User: What chemical problem does this site on a eukaryotic Arf-GAP domain-containing protein pose for an antibody Fv?

Advisor: It mixes hydrophobic side chains with histidines, acids and exposed loop backbone, so a binder must cover greasy surface without stranding polar groups. All structures and binding effects here are computed, not measured.

User: The target is: MDPLKQQLFELQKREDNKLCFDCGAHHPQWASVTHGIFFCLECSGVHRSLGVHLTFVRSVTMDKWSEDQVKRMQLGGMVRCHM

The starting Fv is: VH: EVQLVESGPGLVQPSQSLSITCTVSGFSLTDYNVHWVRQSPGKGLEWLGVIYRSGESAYNAAFISRLSITKDNSKSQVFFKMNSLQPNDTAVYYCDRMPSPLSPEDYWGQGTLVTVSA VL: DVLMTQSPLSLPVSLGDQASISCRSSQTIPIVFLLLGSEWYLQKPGQSPKLLIYKLSNRYYGVPDRFSGSGSGTDFTLKISRVEAEDLGVYYCFQKLRGLNTFGGGTKLEIK

A model of the two together, with the target as the first chain:
Amino acid sequence: MDPLKQQLFELQKREDNKLCFDCGAHHPQWASVTHGIFFCLECSGVHRSLGVHLTFVRSVTMDKWSEDQVKRMQLGGMVRCHM
Amino acid sequence: EVQLVESGPGLVQPSQSLSITCTVSGFSLTDYNVHWVRQSPGKGLEWLGVIYRSGESAYNAAFISRLSITKDNSKSQVFFKMNSLQPNDTAVYYCDRMPSPLSPEDYWGQGTLVTVSA
Amino acid sequence: DVLMTQSPLSLPVSLGDQASISCRSSQTIPIVFLLLGSEWYLQKPGQSPKLLIYKLSNRYYGVPDRFSGSGSGTDFTLKISRVEAEDLGVYYCFQKLRGLNTFGGGTKLEIK
């Protein structure tokens, strides 16, 4: 398995990443790289409609990920709302 | 017609538990989340928690130790249970289908007054 | 964690005045989350709250265009360009941010 994908899968196991950030759906497989959050397919569509300059959407499983993008996911989540 | 109706006990003794049932119609609990909000003279509106369409729940941190929200999809009922009530828990309790990013509709129950005797 | 401080608590106006009600969060909220989960409600006596504004600036169905919402960072604001008698009541801001959903303390809009 791609080492970067393995790191994403480990991030998804964290308690704060197990549910869609927006609606609470199980097993979110989409992400905003900008904000370091995971969300479901339906909520990913809402984020895409806002534009990449506000929220950059990737599929955990179907898109290629760079090291920088994975690092953003590692630093993001609920902690960023404090900043 | 979308409708939510709260049914609760009215009066609760201190230190006892509160149970409220929200009965919904006009939509499926498998398609929409249901939120709980209360209103008291001292604090106005307070968000208490949500049960997601998935069956998972999330709670206001101030209430997480004593609050449980569950549902029965087949009965179209959401169950609100809060333990260890005190007089400052006296409030009108609402269930509410709030807006979401995909669905802007907002539907509130009429609310049920719960009084915790002094 | 995130506290919502609403001001003013009471706003006496004359009919036809402009009114402005603000809500300030204890932490900066990225604009995307304001655009997804910032709301304003009006409650009249004996009624459940009614949605006025959702997604920061979108008017709910049937809400007149004299109502507008805006904001960024720590602040978001509801403006009423010309207050009418039907606008009187208590206004609440609400911010949704998974697990940190919070109402403001309310603003009573009332006649001087």
């Amino acid at each position: 398995m791609d080492p970067l994908k393995q790191q994403l899968f480990e991030l998804q196991k964290r308690e704060d990443n197990k549910l869609c950030f927006d609606c609470g759906a199980h097993h979110p497989q989409w992400a905003s790289v900008t904000h370091g959050i995971f969300f479901c397919l339906e909520c990913s569509g809402v984020h895409r409609s806002l534009g990449v300059h506000l929220t950059f959407v990737r599929s955990v499983t179907m898109d290629k990920w760079s090291e920088d993008q994975v690092k953003r996911m590692q630093l993001g989540g609920m902690v960023r709302c404090h900043m | 017609e979308v409708q939510l109706v709260e049914s609760g006990p009215g009066l609760v003794q201190p230190s006892q538990s509160l149970s409220i049932t929200c009965t919904v119609s006009g939509f499926s609990l498998t398609d929409y989340n249901v939120h709980w909000v209360r209103q008291s003279p001292g604090k106005g509106l307070e968000w208490l928690g949500v049960i997601y369409r998935s069956g998972e729940s999330a709670y206001n941190a101030a209430f997480i130790s004593r609050l449980s929200i569950t549902k029965d999809n087949s009965k179209s009922q959401v169950f609100f249970k809060m333990n260890s009530l005190q007089p400052n828990d006296t409030a009108v309790y609402y269930c509410d289908r709030m807006p979401s990013p995909l669905s802007p509709e907002d539907y509130w129950g009429q609310g049920t007054l719960v009084t915790v005797s002094a | 964690d995130v506290l919502m401080t609403q001001s003013p608590l009471s706003l006496p106006v004359s009919l036809g005045d402009q009114a402005s009600i603000s809500c300030r969060s204890s932490q900066t909220i990225p604009i995307v989350f304001l655009l997804l989960g910032s709301e304003w409600y009006l409650q009249k006596p004996g009624q459940s709250p009614k949605l006025l504004i959702y997604k920061l600036s979108n008017r709910y169905y049937g809400v007149p265009d004299r109502f507008s919402g805006s904001g960024s960072g720590t602040d978001f604001t509801l403006k009423i360009s010309r207050v009418e008698a039907e606008d009187l009541g208590v206004y609440y801001c609400f911010q949704k941010l998974r697990g940190l959903n919070t109402f403001g303390g309310g603003t009573k809009l009332e006649i001087k």

Advisor: Numbering is sequential along each chain. Antibody residues are marked heavy or light; all others are the target's. Each mutant is compared with the parent, the best design so far.

User: Take heavy N33Q, heavy Y52F and light L36E. The old residues graze C23, rest on G24, and cover H47 and L50, respectively.

Advisor: Predicted binding weakens greatly, and no reliable pose emerges. A charge beside L50 may be costly, but the changes cannot be separated.

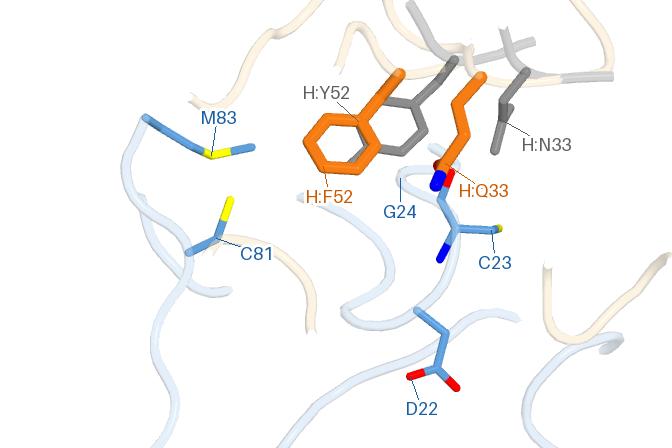
Heavy Y52F and N33Q near C23 and G24, with old side chains gray, new ones orange and target residues blue. Only one of the repeated predictions is pictured each time, with dashes for its possible hydrogen bonds; the text follows the consensus of the predictions, so the two can differ.

User: What about heavy E56R, light F33R and light R98L? Heavy E56 touches L19; light F33 meets F21, H35 and I37; light R98 contacts F21 and hydrogen-bonds to the D16 and L19 backbone.

Advisor: This mutant is far less likely to bind, by the model, and its placement is uncertain. Arginine probably suits the hydrophobic F21 and I37 poorly.

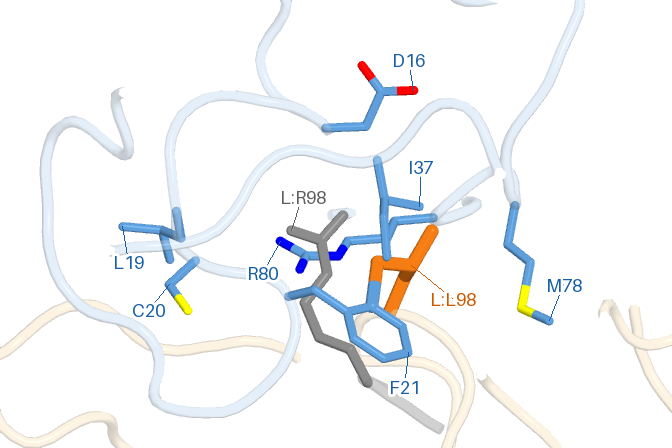
Light R98L near D16, L19 and F21.

User: And heavy N33H, Y52D and R53S, replacing contacts with C23 and G24 and a salt bridge to E42?

Advisor: They are predicted to weaken binding sharply. Without a trustworthy pose, losing the ring and salt bridge is only a plausible cause.

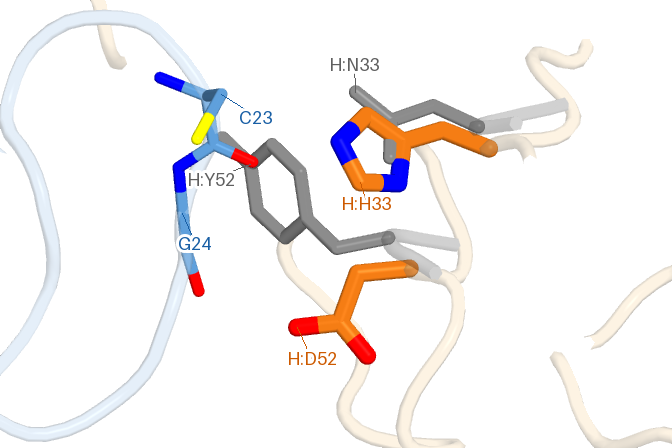
Heavy Y52D and N33H, overlaid on the parent's pose, near C23 and G24.

User: Consider heavy P101V with light G99L and L100V. Heavy P101 touches V46, light L100 touches M78, and light G99 has no steady partner.

Advisor: The trio is predicted to strengthen binding and becomes the parent. Heavy V101 reaches D22 as well as V46, light V100 merely brushes H82, and light L99 stays free. Valine's branch may fill space better, though the credit is shared.

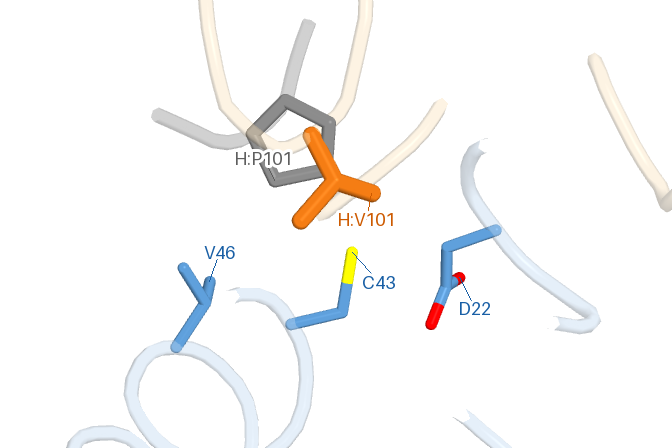
Heavy P101V near D22, C43 and V46.

User: How do heavy E56D and S100G fare? The glutamate lies against L19 and H26; the serine has no lasting contact.

Advisor: Binding becomes more likely, by the model, so both carry forward. Heavy D56 keeps those contacts and hydrogen-bonds to H26, as does heavy S54. The shorter acid seems to position its carboxylate better; any contribution from glycine is unclear.

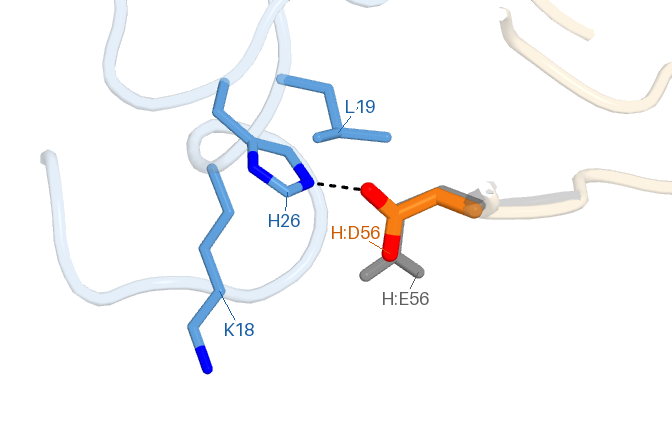
Heavy E56D near L19 and H26.

User: Suppose heavy D56Y replaces that aspartate, while light P30R replaces a proline resting on H35.

Advisor: Predicted binding falls steeply. Light R30 hydrogen-bonds to H35 and the C81 backbone, but heavy positions 54 and 56 lose their bonds to H26, and light I31 leaves L54. The new bonds apparently cannot compensate.

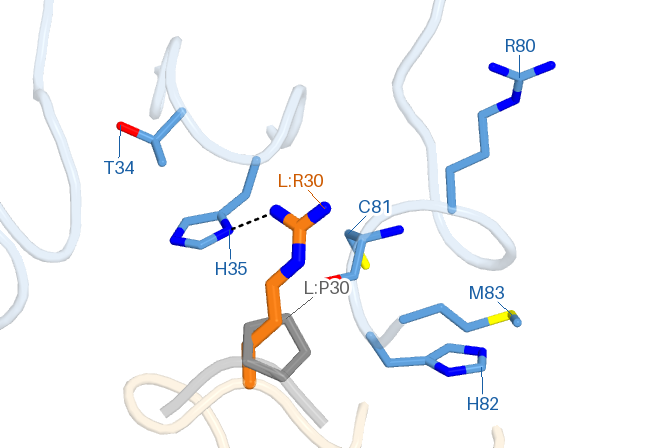
Light P30R near H35 and C81.

User: What of light K96R and R98G? The lysine has no steady partner, and the arginine now just leans on F21.

Advisor: They are predicted to strengthen binding and join the parent. Light R96 stays off the target, and light G98 only skims F21. Contacts don't explain the gain; glycine may relieve crowding.

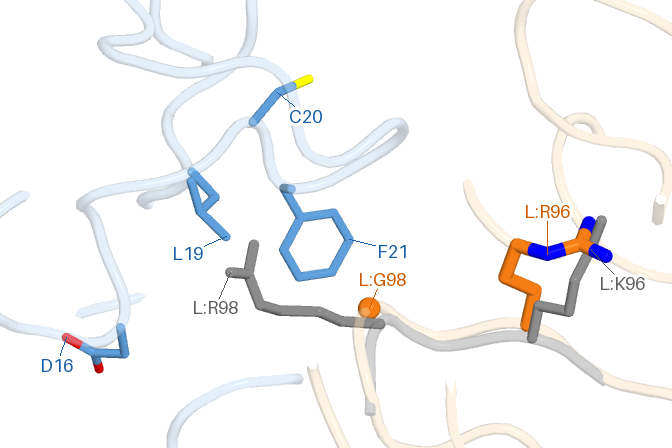
Light R98G and K96R near L19 and F21.

User: Try heavy V101P and light V100G. The heavy valine now touches D22, C43 and V46, the light one M83.

Advisor: The model makes this mutant less likely to bind. Light G100 loses M83, proline trades V46 for C23, and heavy L102 slides from C23 and C43 toward V46. Either the lost contact or the repacking could be responsible.

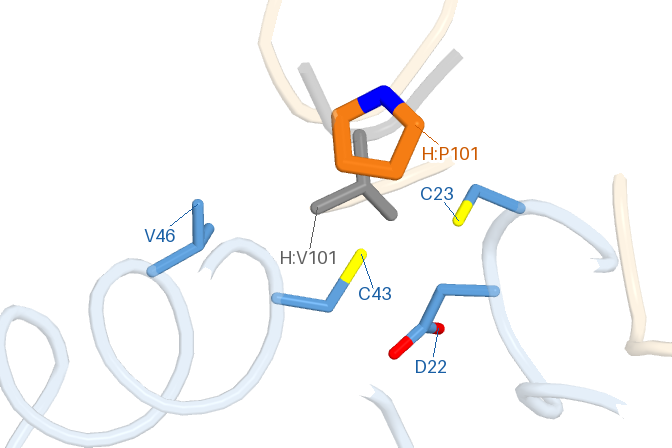
Heavy V101P near D22, C23, C43 and V46.

User: And light P30D with F33Y? Proline meets H35; phenylalanine spans F21, H35 and I37.

Advisor: A large loss of binding is predicted. Light D30 hydrogen-bonds to H35, but light Y33 no longer reaches I37. Its hydroxyl may fit this greasy spot badly, or the loop may need proline's stiffness.

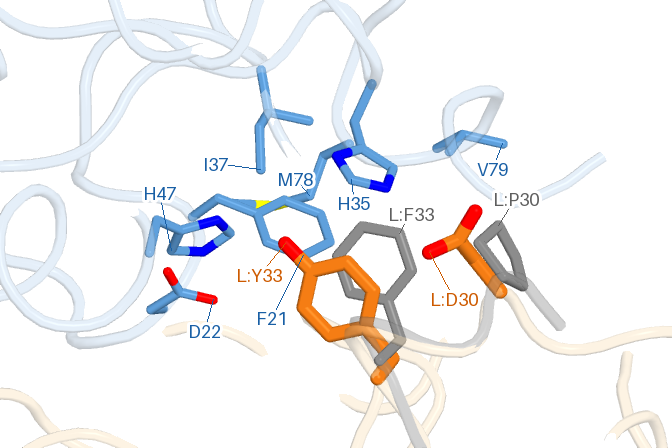
Light F33Y and P30D near F21, H35 and I37.

User: Take light F33S, L36D and G98L, replacing that same ring, the leucine on H47 and L50, and the glycine beside F21.

Advisor: Binding is far less likely, by the model, with no dependable pose. Making two hydrophobic contact residues small and polar probably leaves their target patches uncovered.

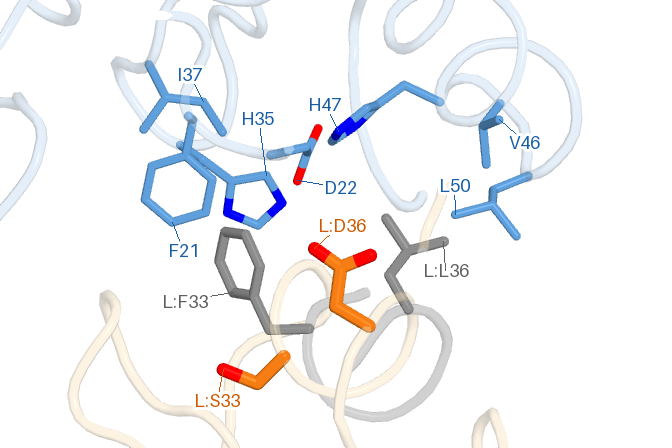
Light L36D and F33S near F21, I37, H47 and L50.

User: What about heavy D56F, heavy L102K and light L36I? Heavy D56 bonds to H26, heavy L102 covers C23, E42 and C43, and light L36 covers H47 and L50.

Advisor: Predicted binding weakens greatly. The pose shifts, and although light I36 adds V46, heavy F56 leaves H26 and heavy K102 hardly reaches E42. Heavy N33 also loses a hydrogen bond to the C23 backbone. A nearby acid seemingly does not justify replacing leucine with lysine.

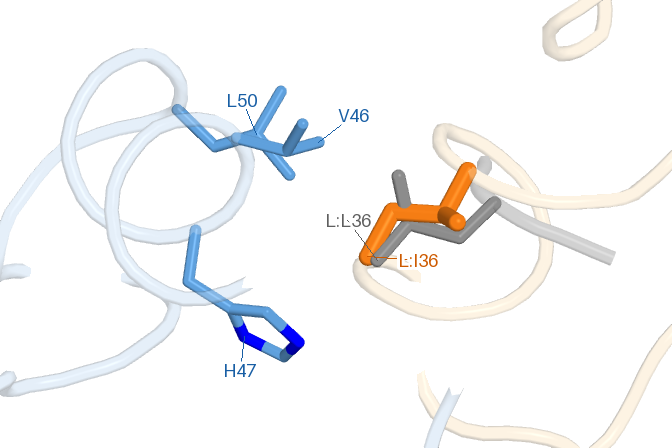
Light L36I near V46, H47 and L50.

User: How about heavy S54N and V101M? Serine touches H26; valine sits against D22, C43 and V46.

Advisor: The pair is predicted to weaken binding. Asparagine hydrogen-bonds to H26 and the G24 backbone, and methionine keeps valine's partners, but heavy L102 again leaves C23 and C43. Valine may accommodate its neighbor better than methionine or proline does.

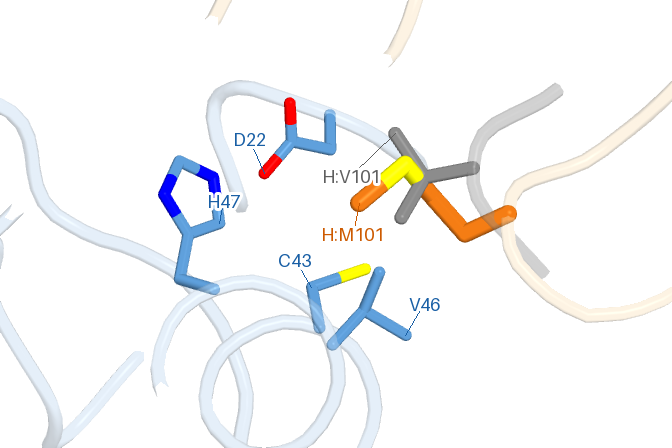
Heavy V101M near D22, C43 and V46.

User: Consider heavy S54K and D56E, both at residues touching H26, with light F33L at the ring on F21, H35 and I37.

Advisor: This mutant is much less likely to bind, by the model. The Fv repositions, heavy K54 leaves H26, heavy E56 lacks the hydrogen bond, and light L33 only grazes M78 and V79. Hydrophobicity alone may not replace the ring's shape.

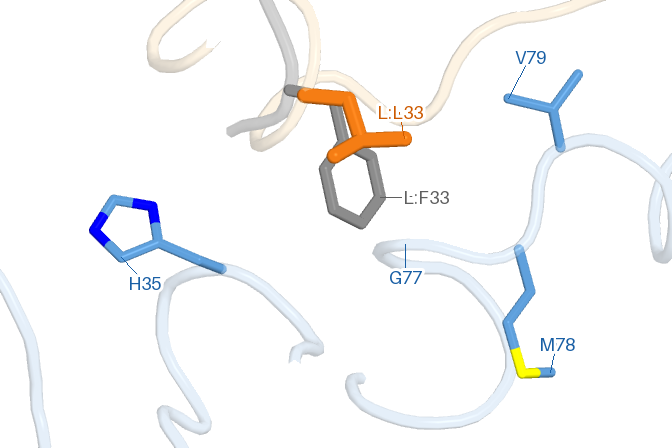
Light F33L, with the parent overlaid on the new pose, near H35, M78 and V79.

User: And heavy L102F with light I31V? The leucine covers C23, E42 and C43; the isoleucine touches L54.

Advisor: Predicted binding weakens. Light V31 retains L54, while heavy F102 keeps E42 but exchanges both cysteines for V46. The ring may be too broad for leucine's niche.

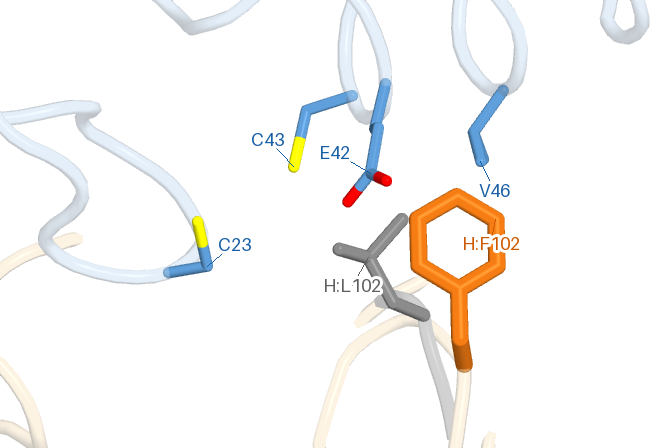
Heavy L102F near C23, E42, C43 and V46.

User: What happens with heavy D56N and light G98Y? Aspartate contacts L19 and bonds to H26; glycine skims F21.

Advisor: The model predicts much weaker binding. Light Y98 packs against F21 and M78, but heavy N56 keeps only L19. Since asparagine and glutamate both miss the H26 bond, charge and length may each matter.

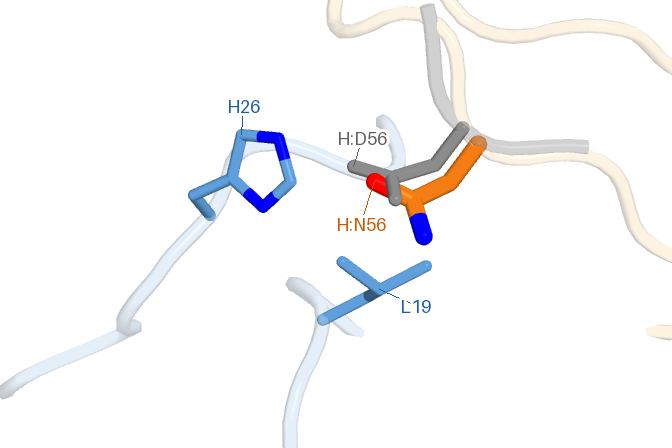
Heavy D56N near L19 and H26.

User: Take heavy Y52K, heavy L102S and light L35T. The tyrosine covers L19, C23 and G24, heavy L102 covers C23, E42 and C43, and light L35 brushes L54.

Advisor: Binding becomes far less likely, by the model. Lysine just grazes L19, serine keeps only E42, threonine brushes L50, and heavy D56 loses H26. Stripping the packing around C23 probably unsettles neighboring contacts.

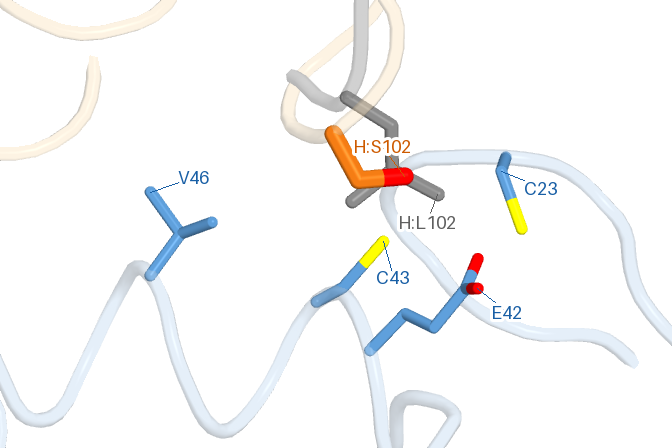
Heavy L102S near C23, E42 and C43.

User: What of light P30L, L97F and G98H? Proline rests on H35, leucine brushes F21, V79 and M83, and glycine skims F21.

Advisor: They are predicted to weaken binding severely. Both new rings meet F21, and histidine hydrogen-bonds to its backbone, but light L30 hardly contacts H35 and light I31 loses L54. Extra bulk may displace the light-chain loops.

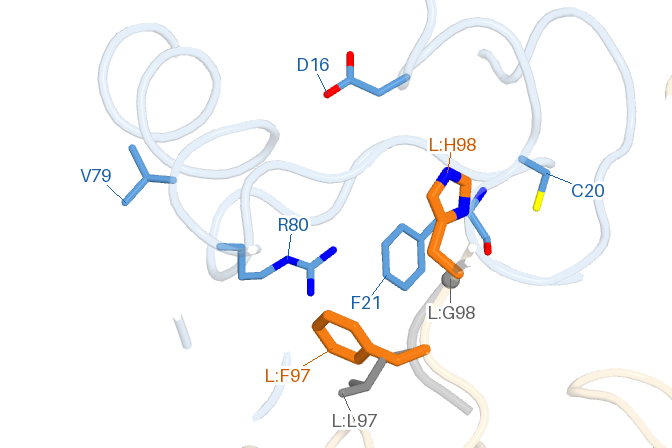
Light L97F and G98H near F21 and V79.

User: Which design comes out best?

Advisor: The parent carrying heavy E56D, S100G and P101V with light K96R, R98G, G99L and L100V. It is far more likely to bind than the start, by the model, and its predicted interface is confident.

Its sequence is: VH: EVQLVESGPGLVQPSQSLSITCTVSGFSLTDYNVHWVRQSPGKGLEWLGVIYRSGDSAYNAAFISRLSITKDNSKSQVFFKMNSLQPNDTAVYYCDRMPGVLSPEDYWGQGTLVTVSA VL: DVLMTQSPLSLPVSLGDQASISCRSSQTIPIVFLLLGSEWYLQKPGQSPKLLIYKLSNRYYGVPDRFSGSGSGTDFTLKISRVEAEDLGVYYCFQRLGLVNTFGGGTKLEIK

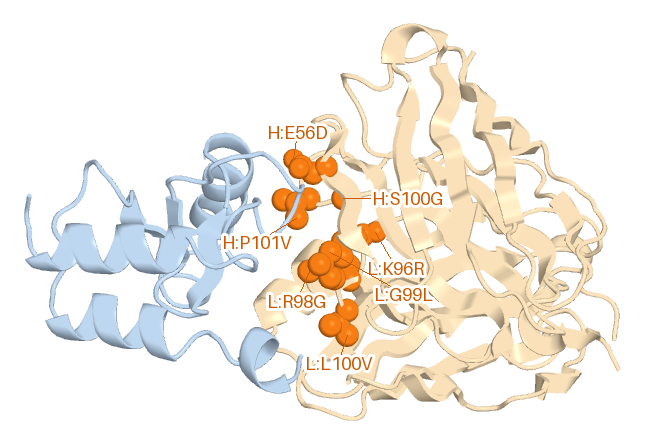
The final complex, with the target pale blue, the Fv pale orange and changed side chains as orange spheres.

User: So what does this target want?

Advisor: The predictions favor well-fitted hydrophobic packing with a few precise hydrogen bonds, though every mutant combines changes, so individual preferences are inferred. On the heavy chain, they favor a short acid at 56 beside H26, N33 bonding to the C23 backbone, Y52 over L19, C23 and G24, compact V101 against V46, and L102 against C23 and C43. On the light chain, they favor F33 across F21, H35 and I37, L36 on H47 and L50, P30 and V32 at H35, I31 on L54, V100 on M83, and glycine at 98. They disfavor charged or polar replacements at the hydrophobic contacts, added bulk near F21, and new hydrogen bonds gained at the expense of existing packing.